The target is a dinitrogenase iron-molybdenum cofactor biosynthesis domain-containing protein from Thiomicrorhabdus, or possibly one domain of it. Its site spans several strands, a helix and neighbouring loop residues, and the binder is a nanobody.

Target sequence: MKIAISSIDGKTICGDAGSCQGFLIYEISTNQTIHQTYIELSREQILKNLTTPISDIPDHPLTDINAFITQSIEKELQSRLESDDIKVVKTKDHEPLMALNQIELTCH

Starting nanobody: QVQLQESGGGLVQPGGSLRLSCAASGSGFNPVIMGWYRQDPGKGRELVALIDMLGNIVYAGSVKGRFTISRDNAKNTVYLEMSSLKPEDTAVYYCNALPLLASGRLRNFWGQGTQVTVSS

Predicted complex (target, then binder):
């Protein structure tokens, strides 16, 4: 499972998903391994600049994510992500660990 | 099915200390995130502390510096050491675990809760 979190500083949840250049990536496997990485998008990779779904862009750094956590996102971008079966979570929290816990709280 | 069993709650005077523990029962269960929430009657649950398998920790601002969360991954057990307890810390404390299930889902599991009462 891959979870992307918008993060300008690589430590806290911050920024708008569409204009954000930086993302924390949590990769969690059933083998109980966790990888946490920080990535930066090029200007042409920034989500608001895309005209096609991420699934149509094989080299995009956010390819194959299962969930997206951010503080703000425009409805058009959210709809585009959800059409690719990406769960979109909006949060007022600044701590990634708190937001990761909330994913299941909304799926009761 | 995963079951979480809390222990260590009770009545304590202001300034006192308690240690909560929560053990996960069930084979093959290894939660990515474990932690503690608390709830006053008539209110929603509020975060107290979270810890992941990498040792990253988050505390609520109201408990930072007074509470310490720790985890024994071999026993699938999380601990909360509470010190300098205040009357406002009075609540039911719920253990929380977030495993990645074999189905590929992240799903929260909750304990039944343990009462902590801080009263003079």
């Amino acid at each position: 499972m891959k979870i992307a979190i918008s993060s300008i500083d690589g430590k806290t949840i911050c920024g708008d998903a569409g204009s954000c250049q930086g993302f924390l990536i949590y990769e969690i496997s059933t083998n109980q391994t966790i990888h946490q990485t920080y990535i930066e998008l090029s200007r042409e990779q920034i989500l608001k600049n895309l005209t096609t779904p991420i699934s149509d862009i094989p080299d995009h750094p956010l390819t194959d994510i299962n969930a997206f956590i951010t503080q703000s996102i425009e409805k058009e971008l959210q709809s585009r992500l959800e059409s690719d079966d990406i769960k979109v979570v909006k949060t007022k929290d600044h701590e990634p660990l708190m937001a990761l816990n909330q994913i299941e709280l909304t799926c009761h | 099915q995963v079951q979480l069993q809390e222990s260590g709650g009770g009545l304590v005077q202001p300034g006192g200390s308690l240690r909560l523990s929560c053990a996960a029962s069930g084979s093959g269960f290894n939660p990515v995130i474990m932690g503690w929430y608390r709830q006053d009657p008539g209110k929603g649950r509020e975060l107290v502390a979270l810890i992941d398998m990498l040792g990253n920790i988050v505390y609520a601002g109201s408990v930072k510096g007074r509470f310490t969360i720790s985890r024994d991954n071999a026993k699938n057990t999380v601990y909360l050491e509470m010190s300098s307890l205040k009357p406002e810390d009075t609540a039911v404390y719920y253990c929380n675990a977030l495993p990645l299930l074999a189905s590929g889902r992240l799903r929260n599991f909750w304990g039944q809760g343990t009462q902590v009462t801080v009263s003079s």

Every structure and binding effect here is computed, not measured. Numbering runs sequentially along each chain, without an antibody scheme. Substitutions are always in the binder, and each mutant is built from and compared with the current lead, initially the starting nanobody.

Problem: If L50G, L98M and R107T go into the binder, is the predicted complex more or less stable?

Solution: Less stable. In CDR3, M98 packs against target L100 and N101, and T107 adds a hydrogen bond to target E104. In CDR2, however, glycine gives up L50's packing on target L97, M98 and N101. That loss may outweigh the gains.

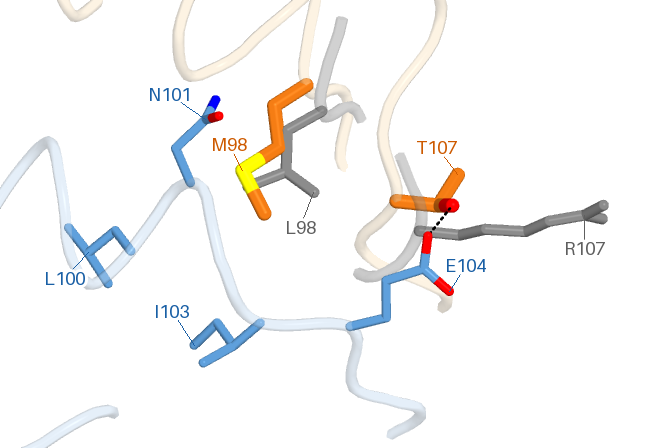
L98M and R107T near target L100, N101 and E104, with old side chains gray, new ones orange and target residues blue. Dashes in these pictures mark polar contacts in a single prediction; a bond that most other predictions lack is treated as absent in the text.

Problem: Would you expect N56F, L100Q and L106Y to destabilise the complex?

Solution: Yes, severely; no reliable binding arrangement is predicted. Both CDR3 leucines originally touch target M1, and binder L100 also meets target I28, S29 and T30. Polar glutamine and bulky tyrosine may suit this patch poorly, though F56 in CDR2 could share the blame.

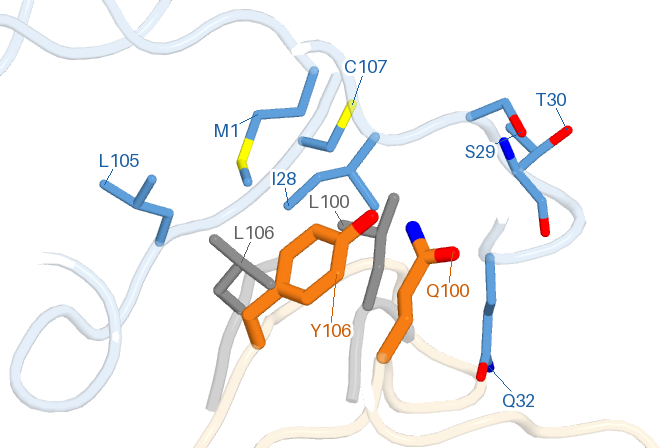
L106Y and L100Q near target M1, I28 and L105.

Problem: Is V32F predicted to make a stronger or a weaker candidate?

Solution: Stronger, it seems. Valine in CDR1 reaches target I28 and I34, while phenylalanine also reaches target Y26 and L100, probably filling this hydrophobic patch more fully. Binder L98 also settles against target N101. This mutant becomes the current lead.

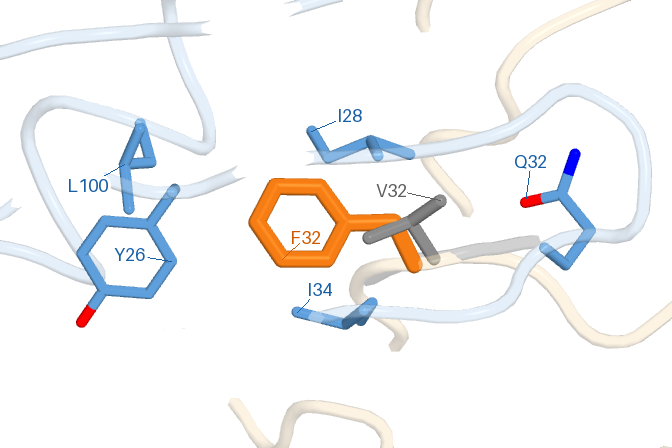
V32F beside target Y26, I28, I34 and L100.

Problem: Do F32V, M53S and P99V together bring a predicted gain of affinity?

Solution: No, it is about unchanged. V32 loses target Y26 and L100 but meets Q32, serine in CDR2 loosens its hold on target Q32 and I34, and V99 in CDR3 grazes target Q32. Binder D52 picks up target I34, but the contacts do not really explain the tie. The lead keeps F32.

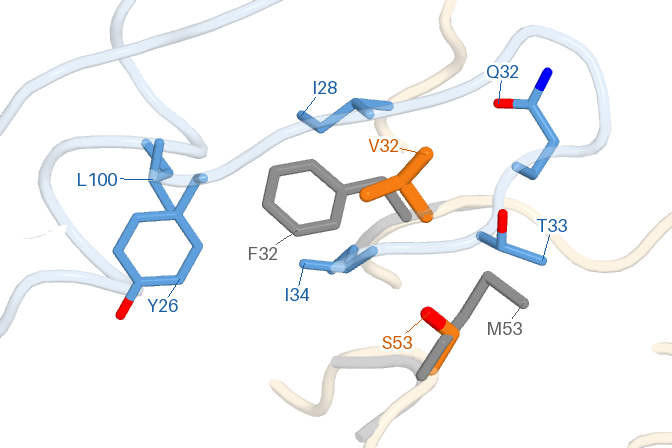
F32V and M53S near target Y26, I28, Q32 and I34.

Problem: How would N108H change the modelled interaction?

Solution: It would strengthen it. Histidine in CDR3 preserves the hydrogen bond to the backbone of target N101 and adds packing on target N101 and E104. The ring's extra surface apparently outweighs the loss of binder N96's hydrogen bond to target N101. H108 joins the lead.

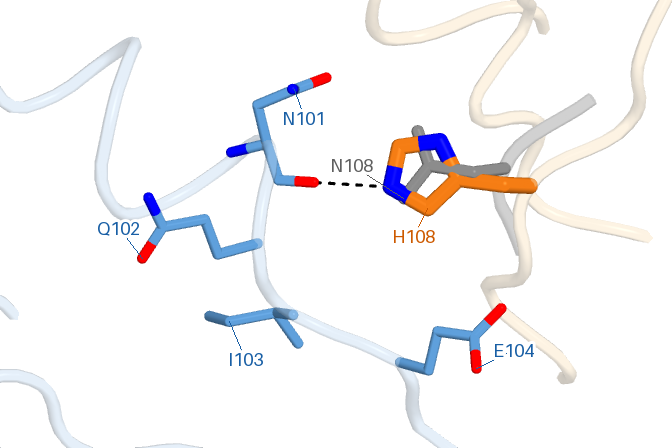
N108H beside target N101 and E104.

Problem: Do F29I, F32Y and L50W render the binder less effective in the prediction?

Solution: Yes, far less, and its placement becomes uncertain. In the lead, binder F29 makes a backbone hydrogen bond to target Q32, F32 lies among hydrophobic side chains, and L50 rests on target L97 and N101. A buried hydroxyl or an oversized tryptophan could be responsible.

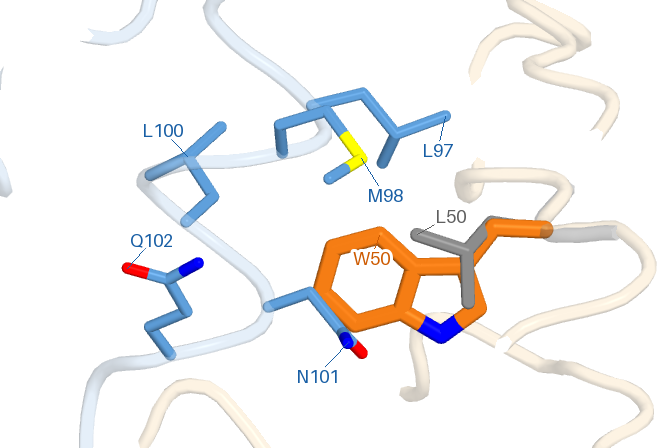
L50W, laid onto the earlier design's pose, near target L97, M98 and N101.

Problem: With F32D, I51N and L98V, is the modelled complex more or less stable?

Solution: Much less stable, with no dependable structure. Aspartate would put a charge against target I28, I34 and L100, a plausible cause. Yet valine also shortens a side chain resting on target N101, and asparagine replaces a CDR2 isoleucine that skims target L97.

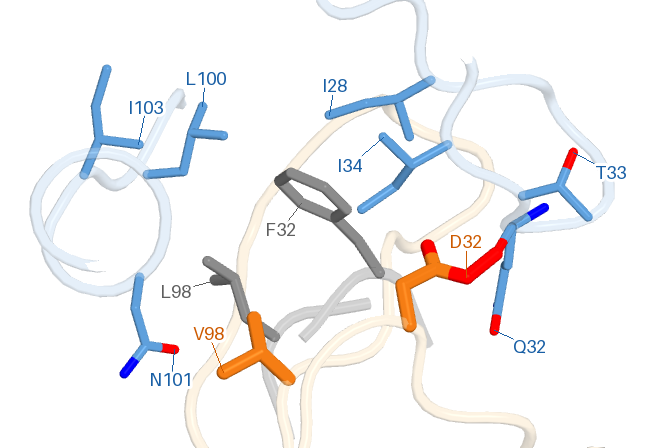
F32D and L98V near target I28, I34, L100 and N101.

Problem: Would you expect P31I to destabilise the complex?

Solution: No, predicted stability stays about the same. Unlike proline, isoleucine in CDR1 packs on target Q32, and binder N30 and A102 gain contacts too. Binder F32, however, loses its hydrophobic partners, so gains and losses may cancel. The lead stands.

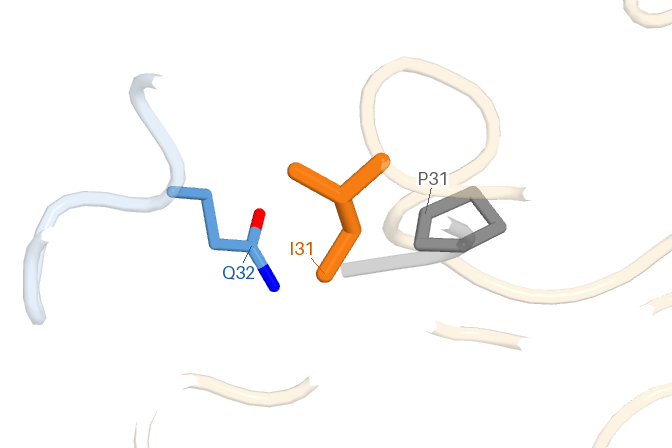
P31I beside target Q32.

Problem: Do N30G, I33V and L106D make a stronger or a weaker predicted binder?

Solution: Much weaker. In CDR1, G30 loses contact with target S29 and Q32, while V33 keeps target L97 but loses L100 and N101. D106 abandons both the packing on target M1 and a backbone hydrogen bond with target L105. Any of these losses could matter.

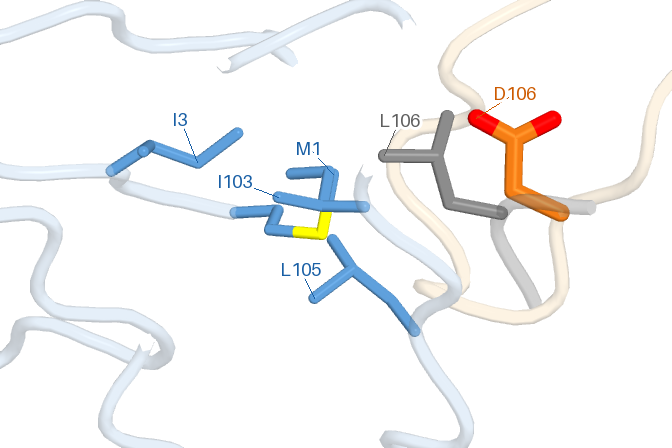
L106D near target M1 and L105.

Problem: Are D52F, N56W and H108N expected to raise affinity?

Solution: No, predicted affinity falls sharply, and no convincing complex forms. Two large rings enter CDR2 beside target L97, where they may crowd the helix. The return to N108 also removes the histidine that packs on target N101 and E104.

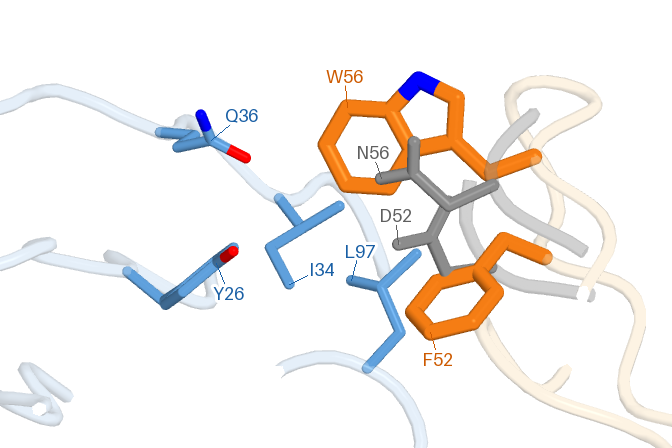
N56W and D52F near target I34, Q36 and L97.

Problem: How would N30Q, L50W and I57Y change the predicted interaction?

Solution: They would weaken it greatly, leaving the binder's position unresolved. Glutamine lengthens a side chain bonded to the backbone of target S29, and aromatics replace two CDR2 residues near target L97. Both L50W mutants fare badly, suggesting limited room, though neither isolates that substitution.

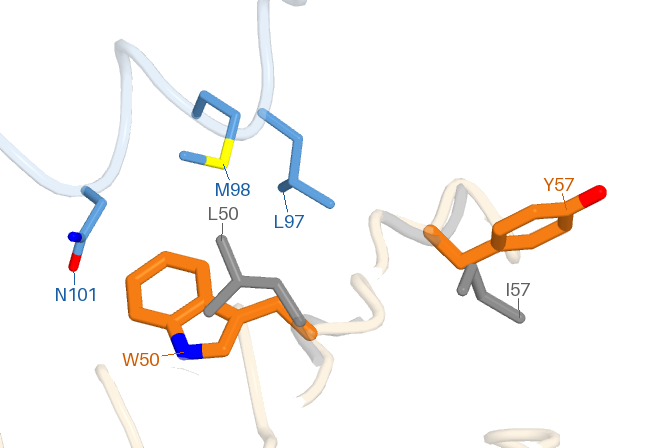
L50W and I57Y near target L97, M98 and N101.

Problem: Does N30I render the binder less effective in the model?

Solution: No, about equally effective. Isoleucine cannot keep the hydrogen bond to target S29 and only brushes target Q32. Binder F29 gains packing on target N31 and Q32, while binder F32 loses target L100. The bond seems dispensable, and the lead is retained.

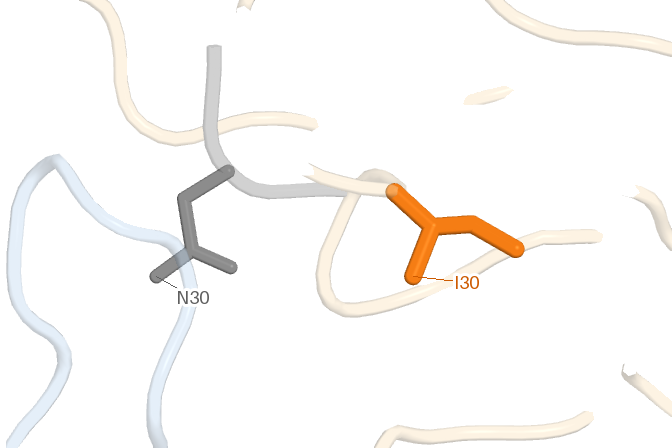
N30I, with the old binder laid onto the new pose and no target residue close enough to draw.

Problem: If S103G goes into the binder, is the computed complex more or less stable?

Solution: About equally stable, so the lead stays. This CDR3 serine only grazes target C107, and glycine grazes target T106 and C107. The side chain probably contributes little.

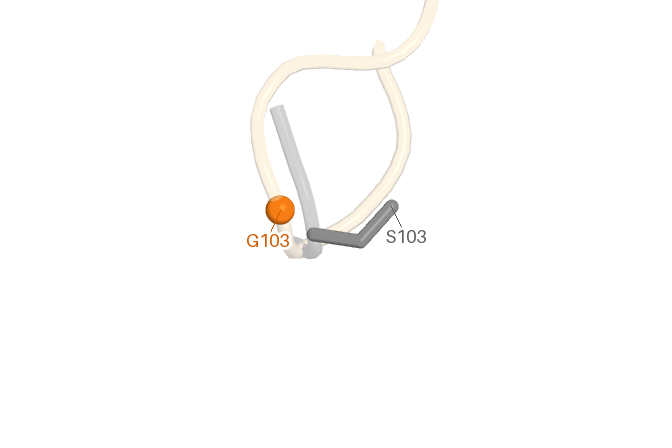
S103G, with no target residue close enough to draw.

Problem: Would you expect N30D, F32V and L50G to destabilise the complex?

Solution: Yes, greatly, and the model finds no trustworthy fit. Smaller residues replace binder F32 and L50, while a charge arrives near target S29 and Q32. Since F32V is tolerated in an earlier mutant, trimming both hydrophobic contacts at once, or adding the charge, may be the trouble.

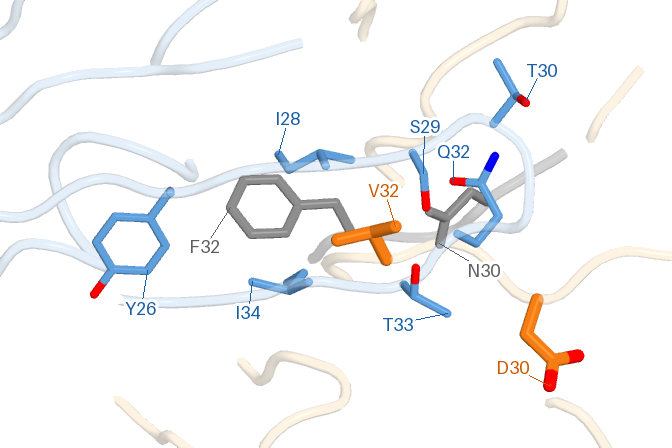
F32V and N30D near target I28, S29, Q32 and I34.

Problem: Do N30I, P31I and D52A make a stronger or a weaker predicted candidate?

Solution: Stronger, it seems. I30 trades the bond to target S29 for packing along target Q32, T33 and I34, and I31 lightly touches target I34. A52 keeps the contact with target L97 while removing a charge beside it. Neither isoleucine helps alone, so the gain may come from alanine or from the combination. All three enter the lead.

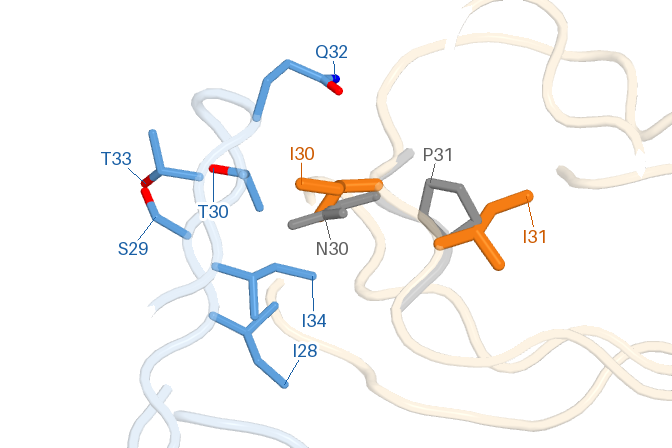
N30I and P31I near target Q32, T33 and I34.

Problem: Is I33T predicted to be a gain-of-affinity substitution?

Solution: No, predicted affinity drops steeply. Threonine gains a hydrogen bond to target N101 but loses isoleucine's packing on target L97, L100 and N101, and binder I30 slips off target T33. One polar bond apparently cannot replace that hydrophobic fit.

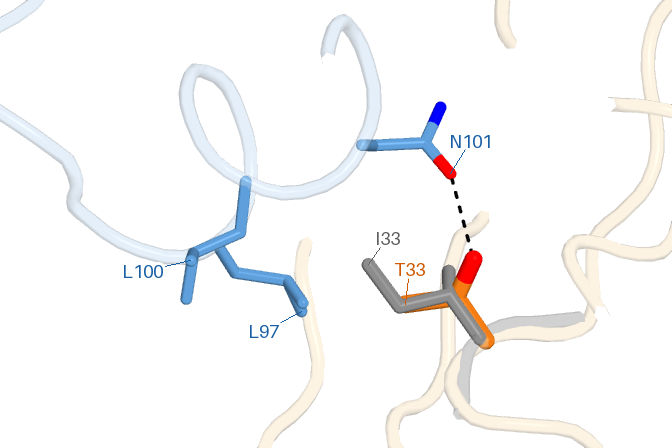
I33T beside target L97, L100 and N101.

Problem: How would L101T change the modelled interaction?

Solution: It would hardly change it, and the lead stands. Neither leucine nor threonine at this CDR3 position contacts the target consistently, which probably explains the tolerance.

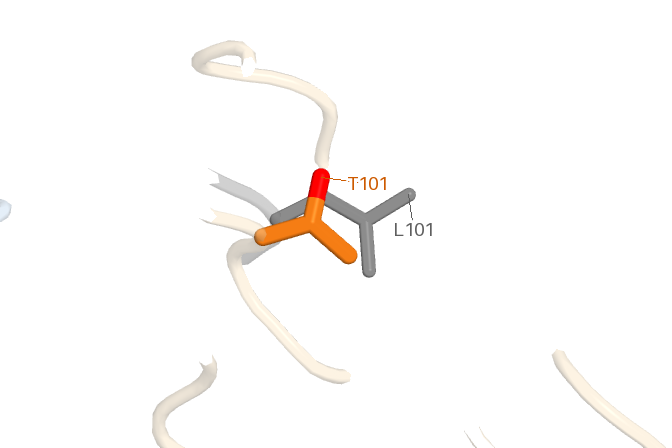
L101T, with no target residue close enough to draw.

The best design carries N30I, P31I, V32F, D52A and N108H. It is predicted to bind far better than the starting nanobody, with a confidently modelled interface.

Final nanobody: QVQLQESGGGLVQPGGSLRLSCAASGSGFIIFIMGWYRQDPGKGRELVALIAMLGNIVYAGSVKGRFTISRDNAKNTVYLEMSSLKPEDTAVYYCNALPLLASGRLRHFWGQGTQVTVSS

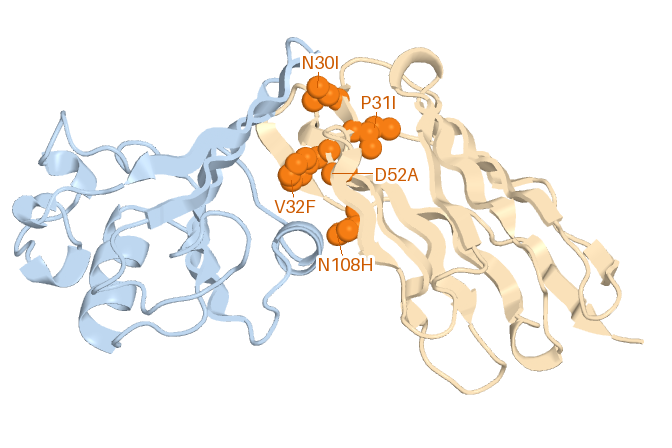
The final complex, with the target pale blue, the binder pale orange and side chains that differ from the start as orange spheres.

What does this target want? The predictions favor hydrophobic packing across its helix and strands. Binder position 33 has the clearest need, an isoleucine against target L97, L100 and N101. Phenylalanine at binder position 32 spans target Y26, I28, I34 and L100, and histidine at 108 combines a backbone hydrogen bond with packing on target N101 and E104. Isoleucines at binder positions 30 and 31 are favored together with alanine at 52.

Evidence from combined substitutions supports keeping binder L50 against the helix and binder L100 and L106 against target M1. The final model also pairs the CDR3 backbone with target L105 and C107, while binder positions 101 and 103 tolerate the changes tried. The predictions argue against polar or charged replacements at the hydrophobic contacts, against large aromatics in CDR2 near target L97, and against sacrificing close packing for a single hydrogen bond.